# Side-chain swaps in a minibinder against a DUF1687 protein

A lone tryptophan sits in a loop of our target, a DUF1687 domain containing protein from leotiomyceta. The site also includes acidic side chains and a pair of phenylalanines near the target's N-terminus. The binder is a helical protein of 94 residues.

Target sequence: MFKRLFGEHGAKNVVTLFHKPSSQASTRVLTLLKQTHAQSAATATGDQASSHDAQSKAERADFELDVTEAPPTSDQLKNIMEYLGGASAASKVVTGASSEIDALRRLQADGNTFQRPLVVNWNSGRAVVGENESEILSLLKKSAESS

Starting binder: SMSVREQVEALKEILRTSPAEILADARELGINREELEREIRELKRKFKPAILERLRAGLRKVAPQEEVDRTIEELKEAFDRLMRNMEEVAEMLQ

Predicted starting complex, target first:
Amino acid sequence: MFKRLFGEHGAKNVVTLFHKPSSQASTRVLTLLKQTHAQSAATATGDQASSHDAQSKAERADFELDVTEAPPTSDQLKNIMEYLGGASAASKVVTGASSEIDALRRLQADGNTFQRPLVVNWNSGRAVVGENESEILSLLKKSAESS
Amino acid sequence: SMSVREQVEALKEILRTSPAEILADARELGINREELEREIRELKRKFKPAILERLRAGLRKVAPQEEVDRTIEELKEAFDRLMRNMEEVAEMLQ
């Protein structure tokens, strides 16, 4: 039912970086994302060459990069924790949090409790906390294959 | 091709689907209670976040931040209303 109602709103992947400018790790992630985004734009075009390398680049292409220094909204935080394994992910995302409700409360009291860098692909429901390049690059791939 | 503002208006129309329309659609498609409840969970988990974040990113390009925030909040509330209506209909099914 819903896929029928919303299927035509199928979207270009939206990838958000929750950035902390004072963090070198966050700056490295930002650089990686910008480079990958720029490379996809330079070679994208629905793939002018069907080579294996071009196809790998196209798989990372055509995403919208959203960079924000603001803390997540309460809804964004709930979704991020869900993507990372549910309520048990609360302490990974918000320092000291023991539950989803506790994470929300701590975040509202102090935005610095939110772990950064954090990268989210809202379309695939995946998130990466930290700067692991392989995990981030995997997150940028389209969901063409489940492995 | 639709602009982001046209996409917002089209989405609002879909989100106004009434409980009576939901029930009629579910019966026409042969959707039982468990299937509808699964669709509500998928909407909450995937479709709502993906759609809202895409529209947020698009609106940031063409509207001041205050309008973006207001529009996204309105859509969120409309999604939540639709999902409550769907939960109500699910309770009416088998």

Every structure and every effect on binding described here comes from computation, not from experiment. Each mutant is made from the running best and ranked against it, and all swaps are in the binder.

## L82E

May we ask whether L82E is bad news for predicted binding?

Prediction: No, neither good nor bad. In helix 4, L82 only grazes the target's F6, and glutamate finds no steady partner. So light a contact seems to contribute little. The starting design remains the running best.

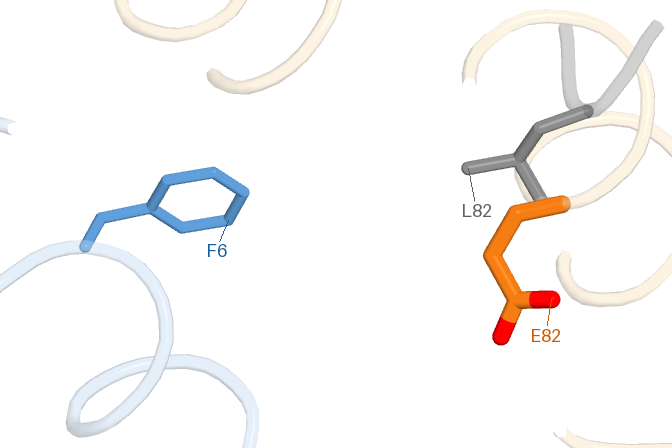
L82E near target F6, with the old side chain gray, the new one orange and target residues blue. Here and below, any dashes link polar atoms that lie close in one sampled model; some don't hold up in repeat predictions, and the text doesn't count them.

## E39M

Is modelled binding lower or higher after E39M?

Prediction: Higher. In helix 3, E39 rests against the target's M1 and F2 and hydrogen-bonds to their backbone. Methionine gives up those bonds and lies against target F2 and F6, whose aromatic rings probably suit a flexible, nonpolar neighbour better than a charged one.

The pose shifts too. Binder T17 and D25 now meet target M1 and binder I14 reaches target R4, while binder L11 and I14 leave target F6. E39M is carried forward.

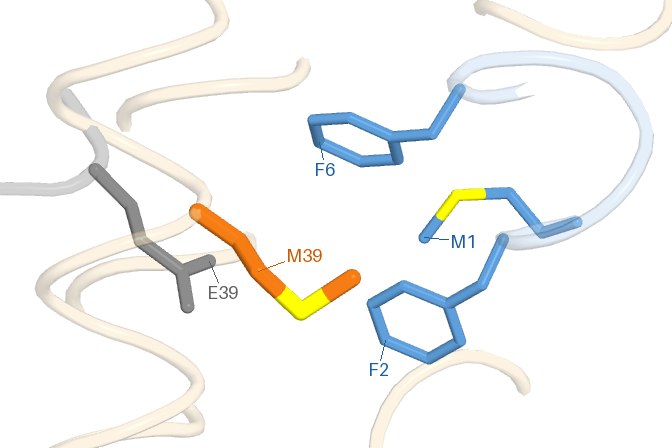
E39M with target M1, F2 and F6.

## A57I

Does A57I cost us any predicted binding?

Prediction: No, it gains binding. Alanine at this helix 3 position touches the target's D66, while isoleucine spans both E64 and D66 on the target strand. Even acidic residues have carbon stems, and the larger side chain plausibly covers them better. Elsewhere, binder R45 gains contacts with target Y83 and G125, and binder K61 loses its salt bridge to target E64. A57I joins the running best.

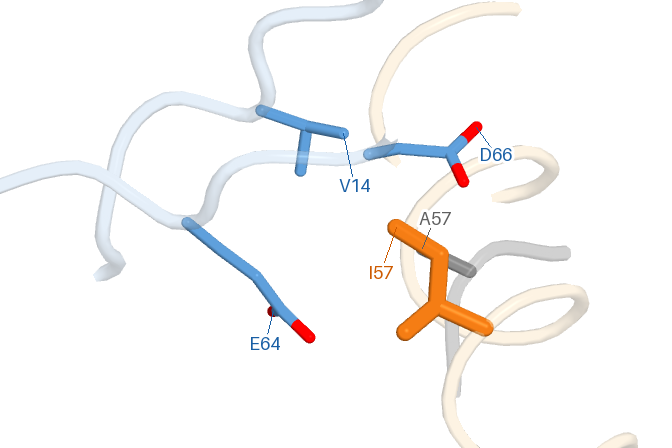
A57I with target V14, E64 and D66.

## T17F+A50T+R56N

Is T17F+A50T+R56N bad news for computed binding?

Prediction: Yes, very bad news. Binder loop position 17 touches target M1 before and after. In helix 3, T50 keeps target W122 but trades N123 for V14, and N56 loses arginine's faint contact with target Q76. The branched threonine may fit poorly beside the tryptophan, but the loss cannot be assigned to any one swap. None is kept.

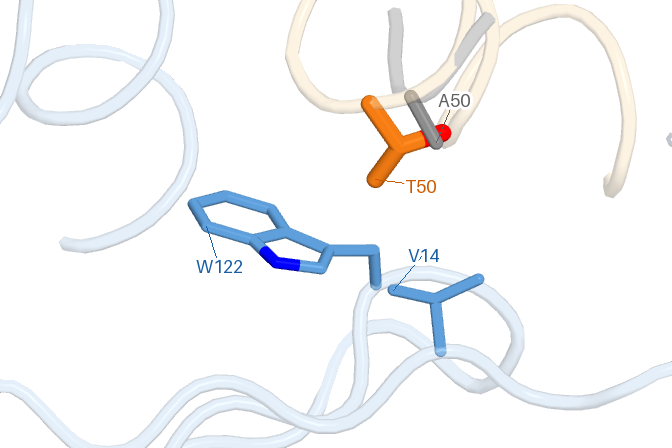
A50T with target V14 and W122, the old binder laid onto the new pose.

## I57Y

Is expected binding lower or higher after I57Y?

Prediction: Lower. Tyrosine reaches target E64 and D66 just as isoleucine does. Further along helix 3, however, R45 loses target Y83 and G125 contacts, and A50 leaves target W122. The bulky ring may unseat the helix. I57 stays.

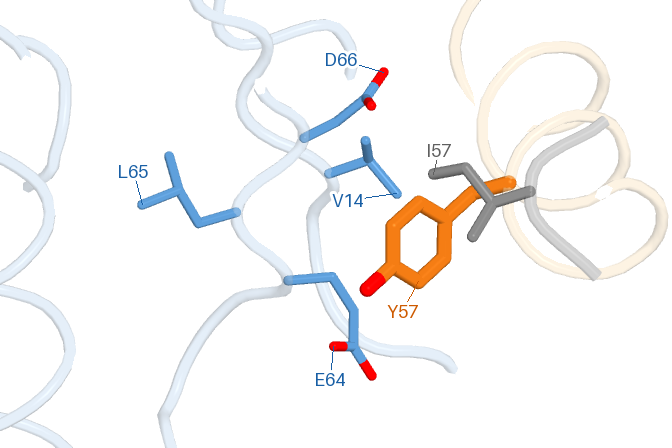
I57Y with target V14, E64, L65 and D66.

## E53D

Does E53D cost us anything in modelled binding?

Prediction: Yes, a great deal. In helix 3, E53 lies against target W122 and hydrogen-bonds to target Q76, despite the like charge of target D66 nearby. The mutant cannot be placed reliably on the target, so its contacts are unknown. Aspartate is one carbon shorter and may keep the repulsion while falling short of the useful partners. E53 stays.

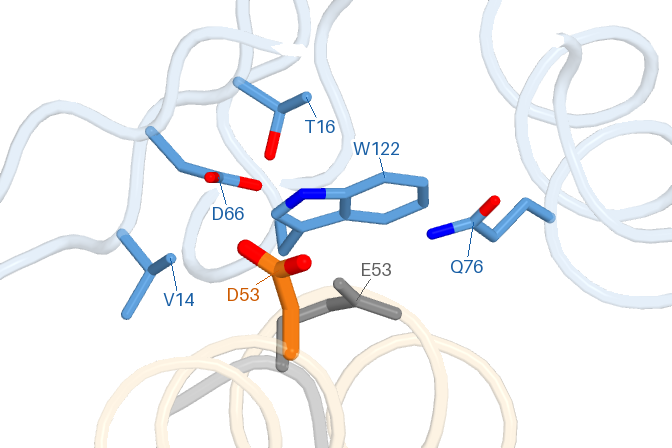
E53D laid onto the earlier design's pose, with target V14, T16, D66, Q76 and W122.

## A50Q

Would A50Q be bad news for predicted binding?

Prediction: Yes, it is bad news. Glutamine keeps alanine's contacts with target W122 and N123 and even adds a hydrogen bond to N123. Space between helix 3 and this loop may be too tight for the new bond to repay the added bulk. A50 stays.

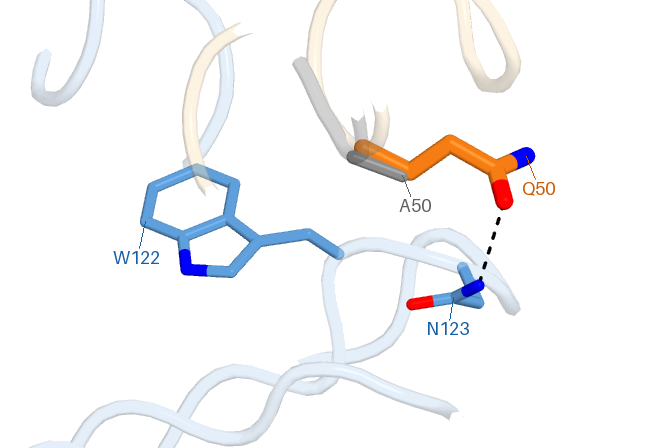
A50Q with target W122 and N123.

## K46Y

Is computed binding lower or higher after K46Y?

Prediction: Neither; essentially the same. In helix 3, lysine lies along target N123 and S124, whereas tyrosine meets S124 and G125. One set of loop contacts apparently substitutes for the other. The running best keeps K46.

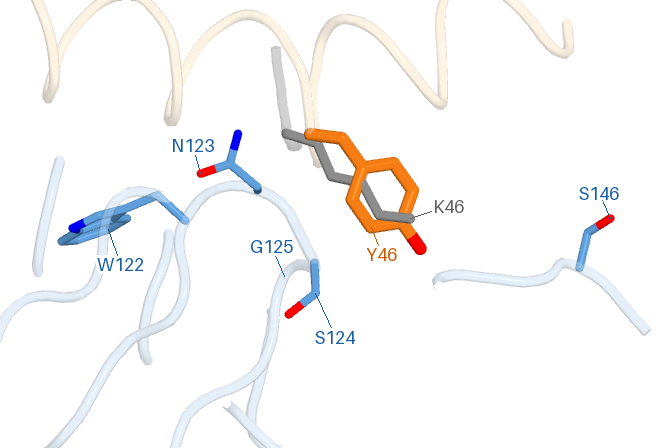
K46Y with target W122, N123, S124, G125 and S146.

## L36M

Does L36M cost us any expected binding?

Prediction: No cost; binding holds. Leucine and methionine both reach from helix 3 to target F2, although binder I22 loses touch with that ring in the mutant. Either nonpolar side chain seems adequate. L36 stays.

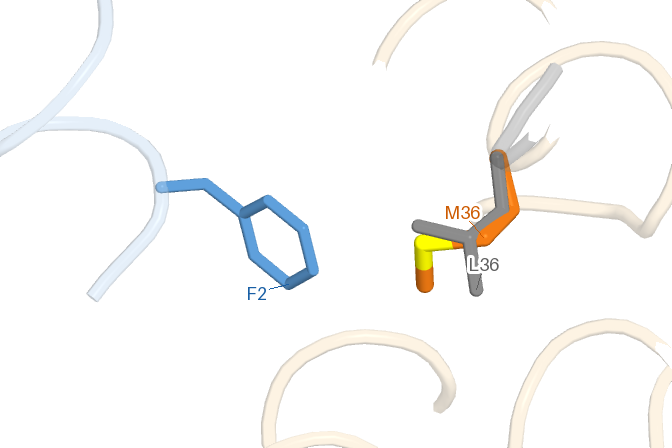
L36M with target F2.

## K76I

May we ask whether K76I is bad news for modelled binding?

Prediction: No, it is good news. In helix 4, K76 leans on target D75 and forms a salt bridge with it. Isoleucine keeps the contact without the charge pair. The contacts alone do not explain the gain, though a salt bridge does not always repay the cost of stripping water from its charges. K76I is carried forward.

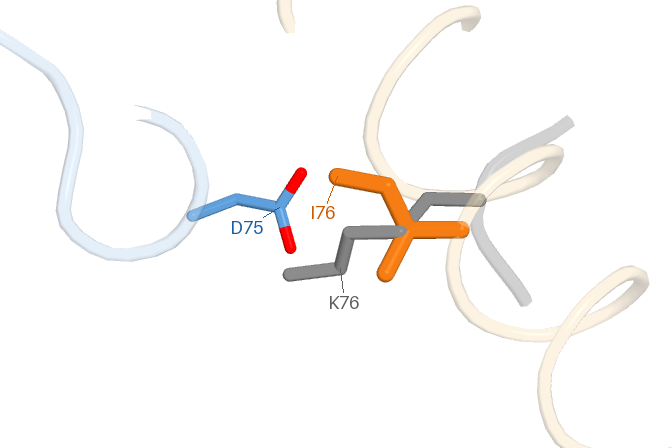
K76I with target D75.

## A50G

Is predicted binding lower or higher after A50G?

Prediction: Neither; about the same. Alanine nestles against target W122 and N123, while glycine only brushes them and V14. Binder E53 gains a contact with target V14 as binder R54 loses target K12 and V14. Taken with A50Q, this suggests that smallness matters more here than the methyl group's contacts. A50 stays.

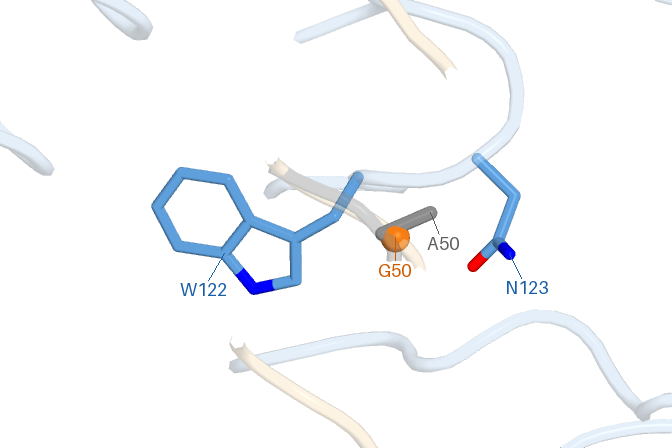
A50G with target W122 and N123.

## I57A

Does I57A cost us anything in computed binding?

Prediction: Yes, binding is weakened. Returning to alanine gives up target E64 and D66 and leaves this position without a steady partner. Binder R54 also lets go of target K12 and V14. With both alanine and tyrosine ranking below isoleucine, the strand seems to prefer a medium-sized side chain. I57 stays.

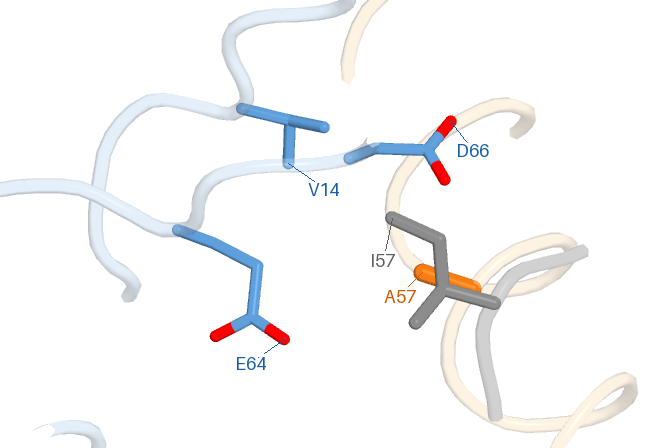
I57A with target V14, E64 and D66.

## P49L

Is P49L bad news for expected binding?

Prediction: Yes, it is. Both residues reach from helix 3 to target N79 and W122. With leucine, the backbones of binder K44 and R45 gain hydrogen bonds to target N79, but binder E53, R54 and I76 lose contacts with target Q76, K12 and D75, respectively. Proline's rigid ring may set a local shape that supports those contacts. P49 stays.

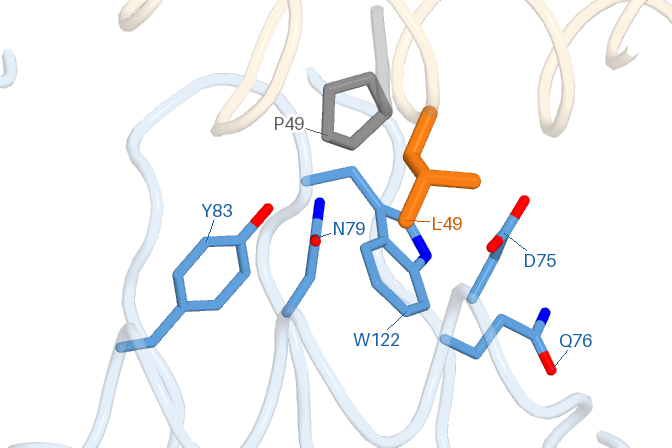
P49L with target D75, Q76, N79, Y83 and W122.

## M86L

Is modelled binding lower or higher after M86L?

Prediction: Neither; essentially unchanged. In helix 4, methionine touches target M1 and F6. Leucine meets target F2 instead, and binder L82 picks up target M1 as binder I22 leaves it. This nonpolar patch appears to accept more than one arrangement. M86 stays.

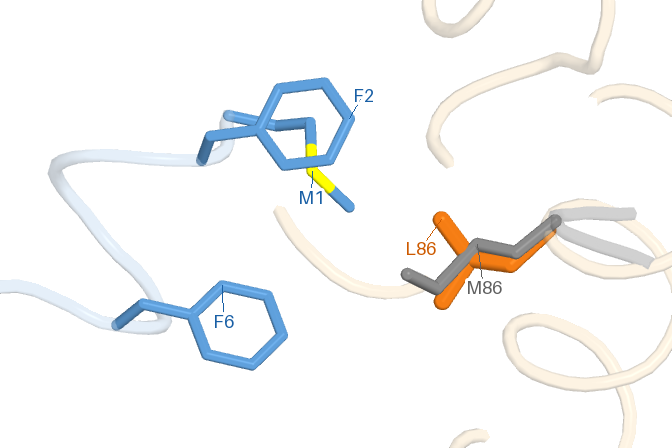
M86L with target M1, F2 and F6.

## R56T

Does R56T cost us any predicted binding?

Prediction: Yes, binding drops. In helix 3, R56 only skims target T73 and Q76, and threonine makes no lasting contact. Binder E53 stops resting against target Q76 and instead engages target V14 and T16. Arginine may help position E53 or offset the acidic surroundings, so even a light contact can matter. R56 stays.

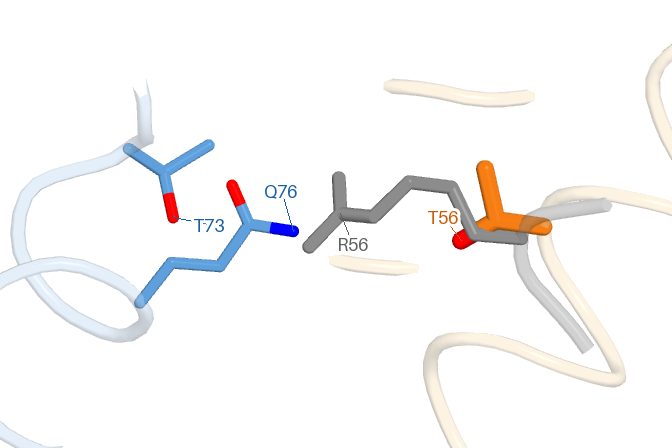
R56T with target T73 and Q76.

## D25I+L43F+E53Q

Would D25I+L43F+E53Q be bad news for computed binding?

Prediction: Yes, it is bad news. In helix 2, D25 hydrogen-bonds to the backbone of target M1 and touches F2, whereas I25 lies against target M1, R4 and L5. In helix 3, F43 adds target F2 to leucine's contact with F6. Binder Q53 keeps target W122 and the bond to Q76, touches V14, and replaces the like-charge pairing with D66 by a hydrogen bond.

These changes look attractive locally, but the pose shifts, bringing helix 1 onto target F6 while binder I14, T17 and A26 lose target R4, M1 and F2, respectively. That rearrangement may outweigh the gains, though no single swap can be blamed. None is kept.

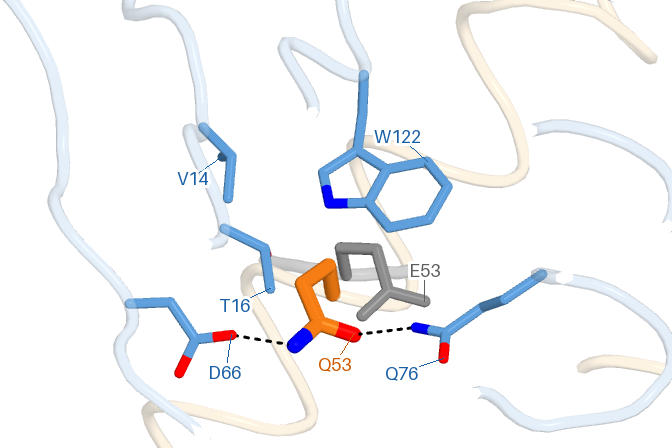
E53Q with target V14, T16, D66, Q76 and W122.

## A10L+E13R+F47V

Is expected binding lower or higher after A10L+E13R+F47V?

Prediction: Higher. In helix 1, L10 settles against target R4, which alanine hardly reaches, and position 13 has no steady partner before or after. In helix 3, V47 keeps phenylalanine's contact with target F6 using less bulk. Binder K46 gains target N123, while binder R54 loses target K12 and V14. A better fit around the target's first helix may be responsible, but the swaps are not tested separately. All three are carried forward.

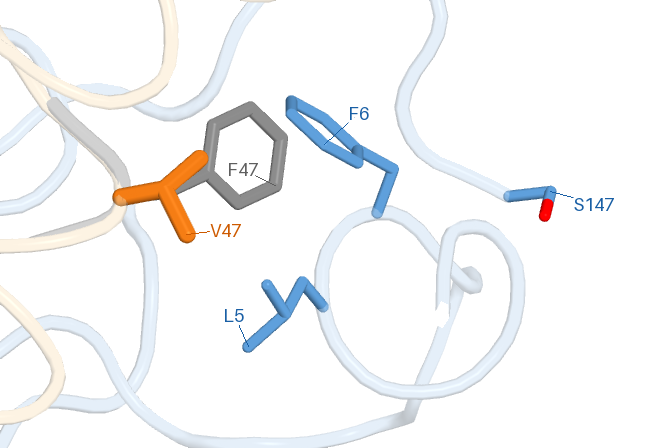
F47V with target L5, F6 and S147.

## A10L+E13R+E39M+F47V+A57I+K76I

This combination is the best design overall. It ranks far above the start in predicted binding, and its interface is modelled with confidence.

Final binder: SMSVREQVELLKRILRTSPAEILADARELGINREELERMIRELKRKVKPAILERLRIGLRKVAPQEEVDRTIEELIEAFDRLMRNMEEVAEMLQ

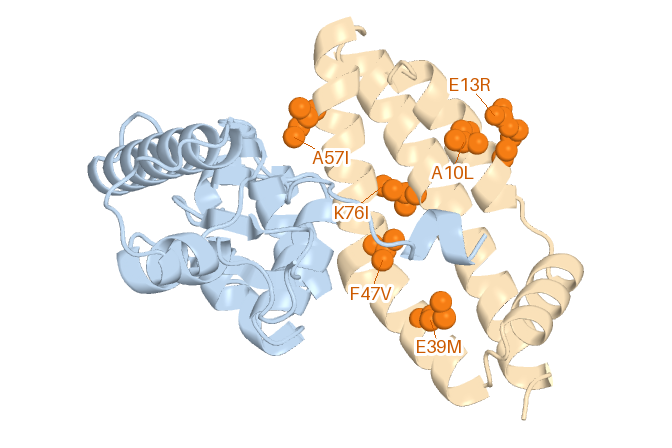
The whole final complex, with the target pale blue, the binder pale orange and side chains that differ from the start as orange spheres.

## What this target wants from a binder

Around the target's M1, F2 and F6, the predictions favor a nonpolar cradle. Methionine is preferred to glutamate at binder position 39, with binder I14, I22, L36, L43, V47 and M86 lining the same patch. Leucine and methionine serve about equally at 36 and 86. Binder L10 extends the cover to target R4, though its benefit is seen only in combination.

Beside target W122, they favor proline at binder position 49, a small residue at 50 and glutamate at 53, long enough to reach target Q76. Isoleucine is preferred at 57, against target E64 and D66, and at 76, against target D75. In the final model, binder R45, R56 and R60 form salt bridges with target E82, D75 and D66, respectively, although only R56 is tested.

The predictions argue against leucine at 49, glutamine at 50, aspartate at 53, threonine at 56, and either alanine or tyrosine at 57. They favor side chains sized to their space, and an added hydrogen bond or salt bridge is no assurance of better predicted binding.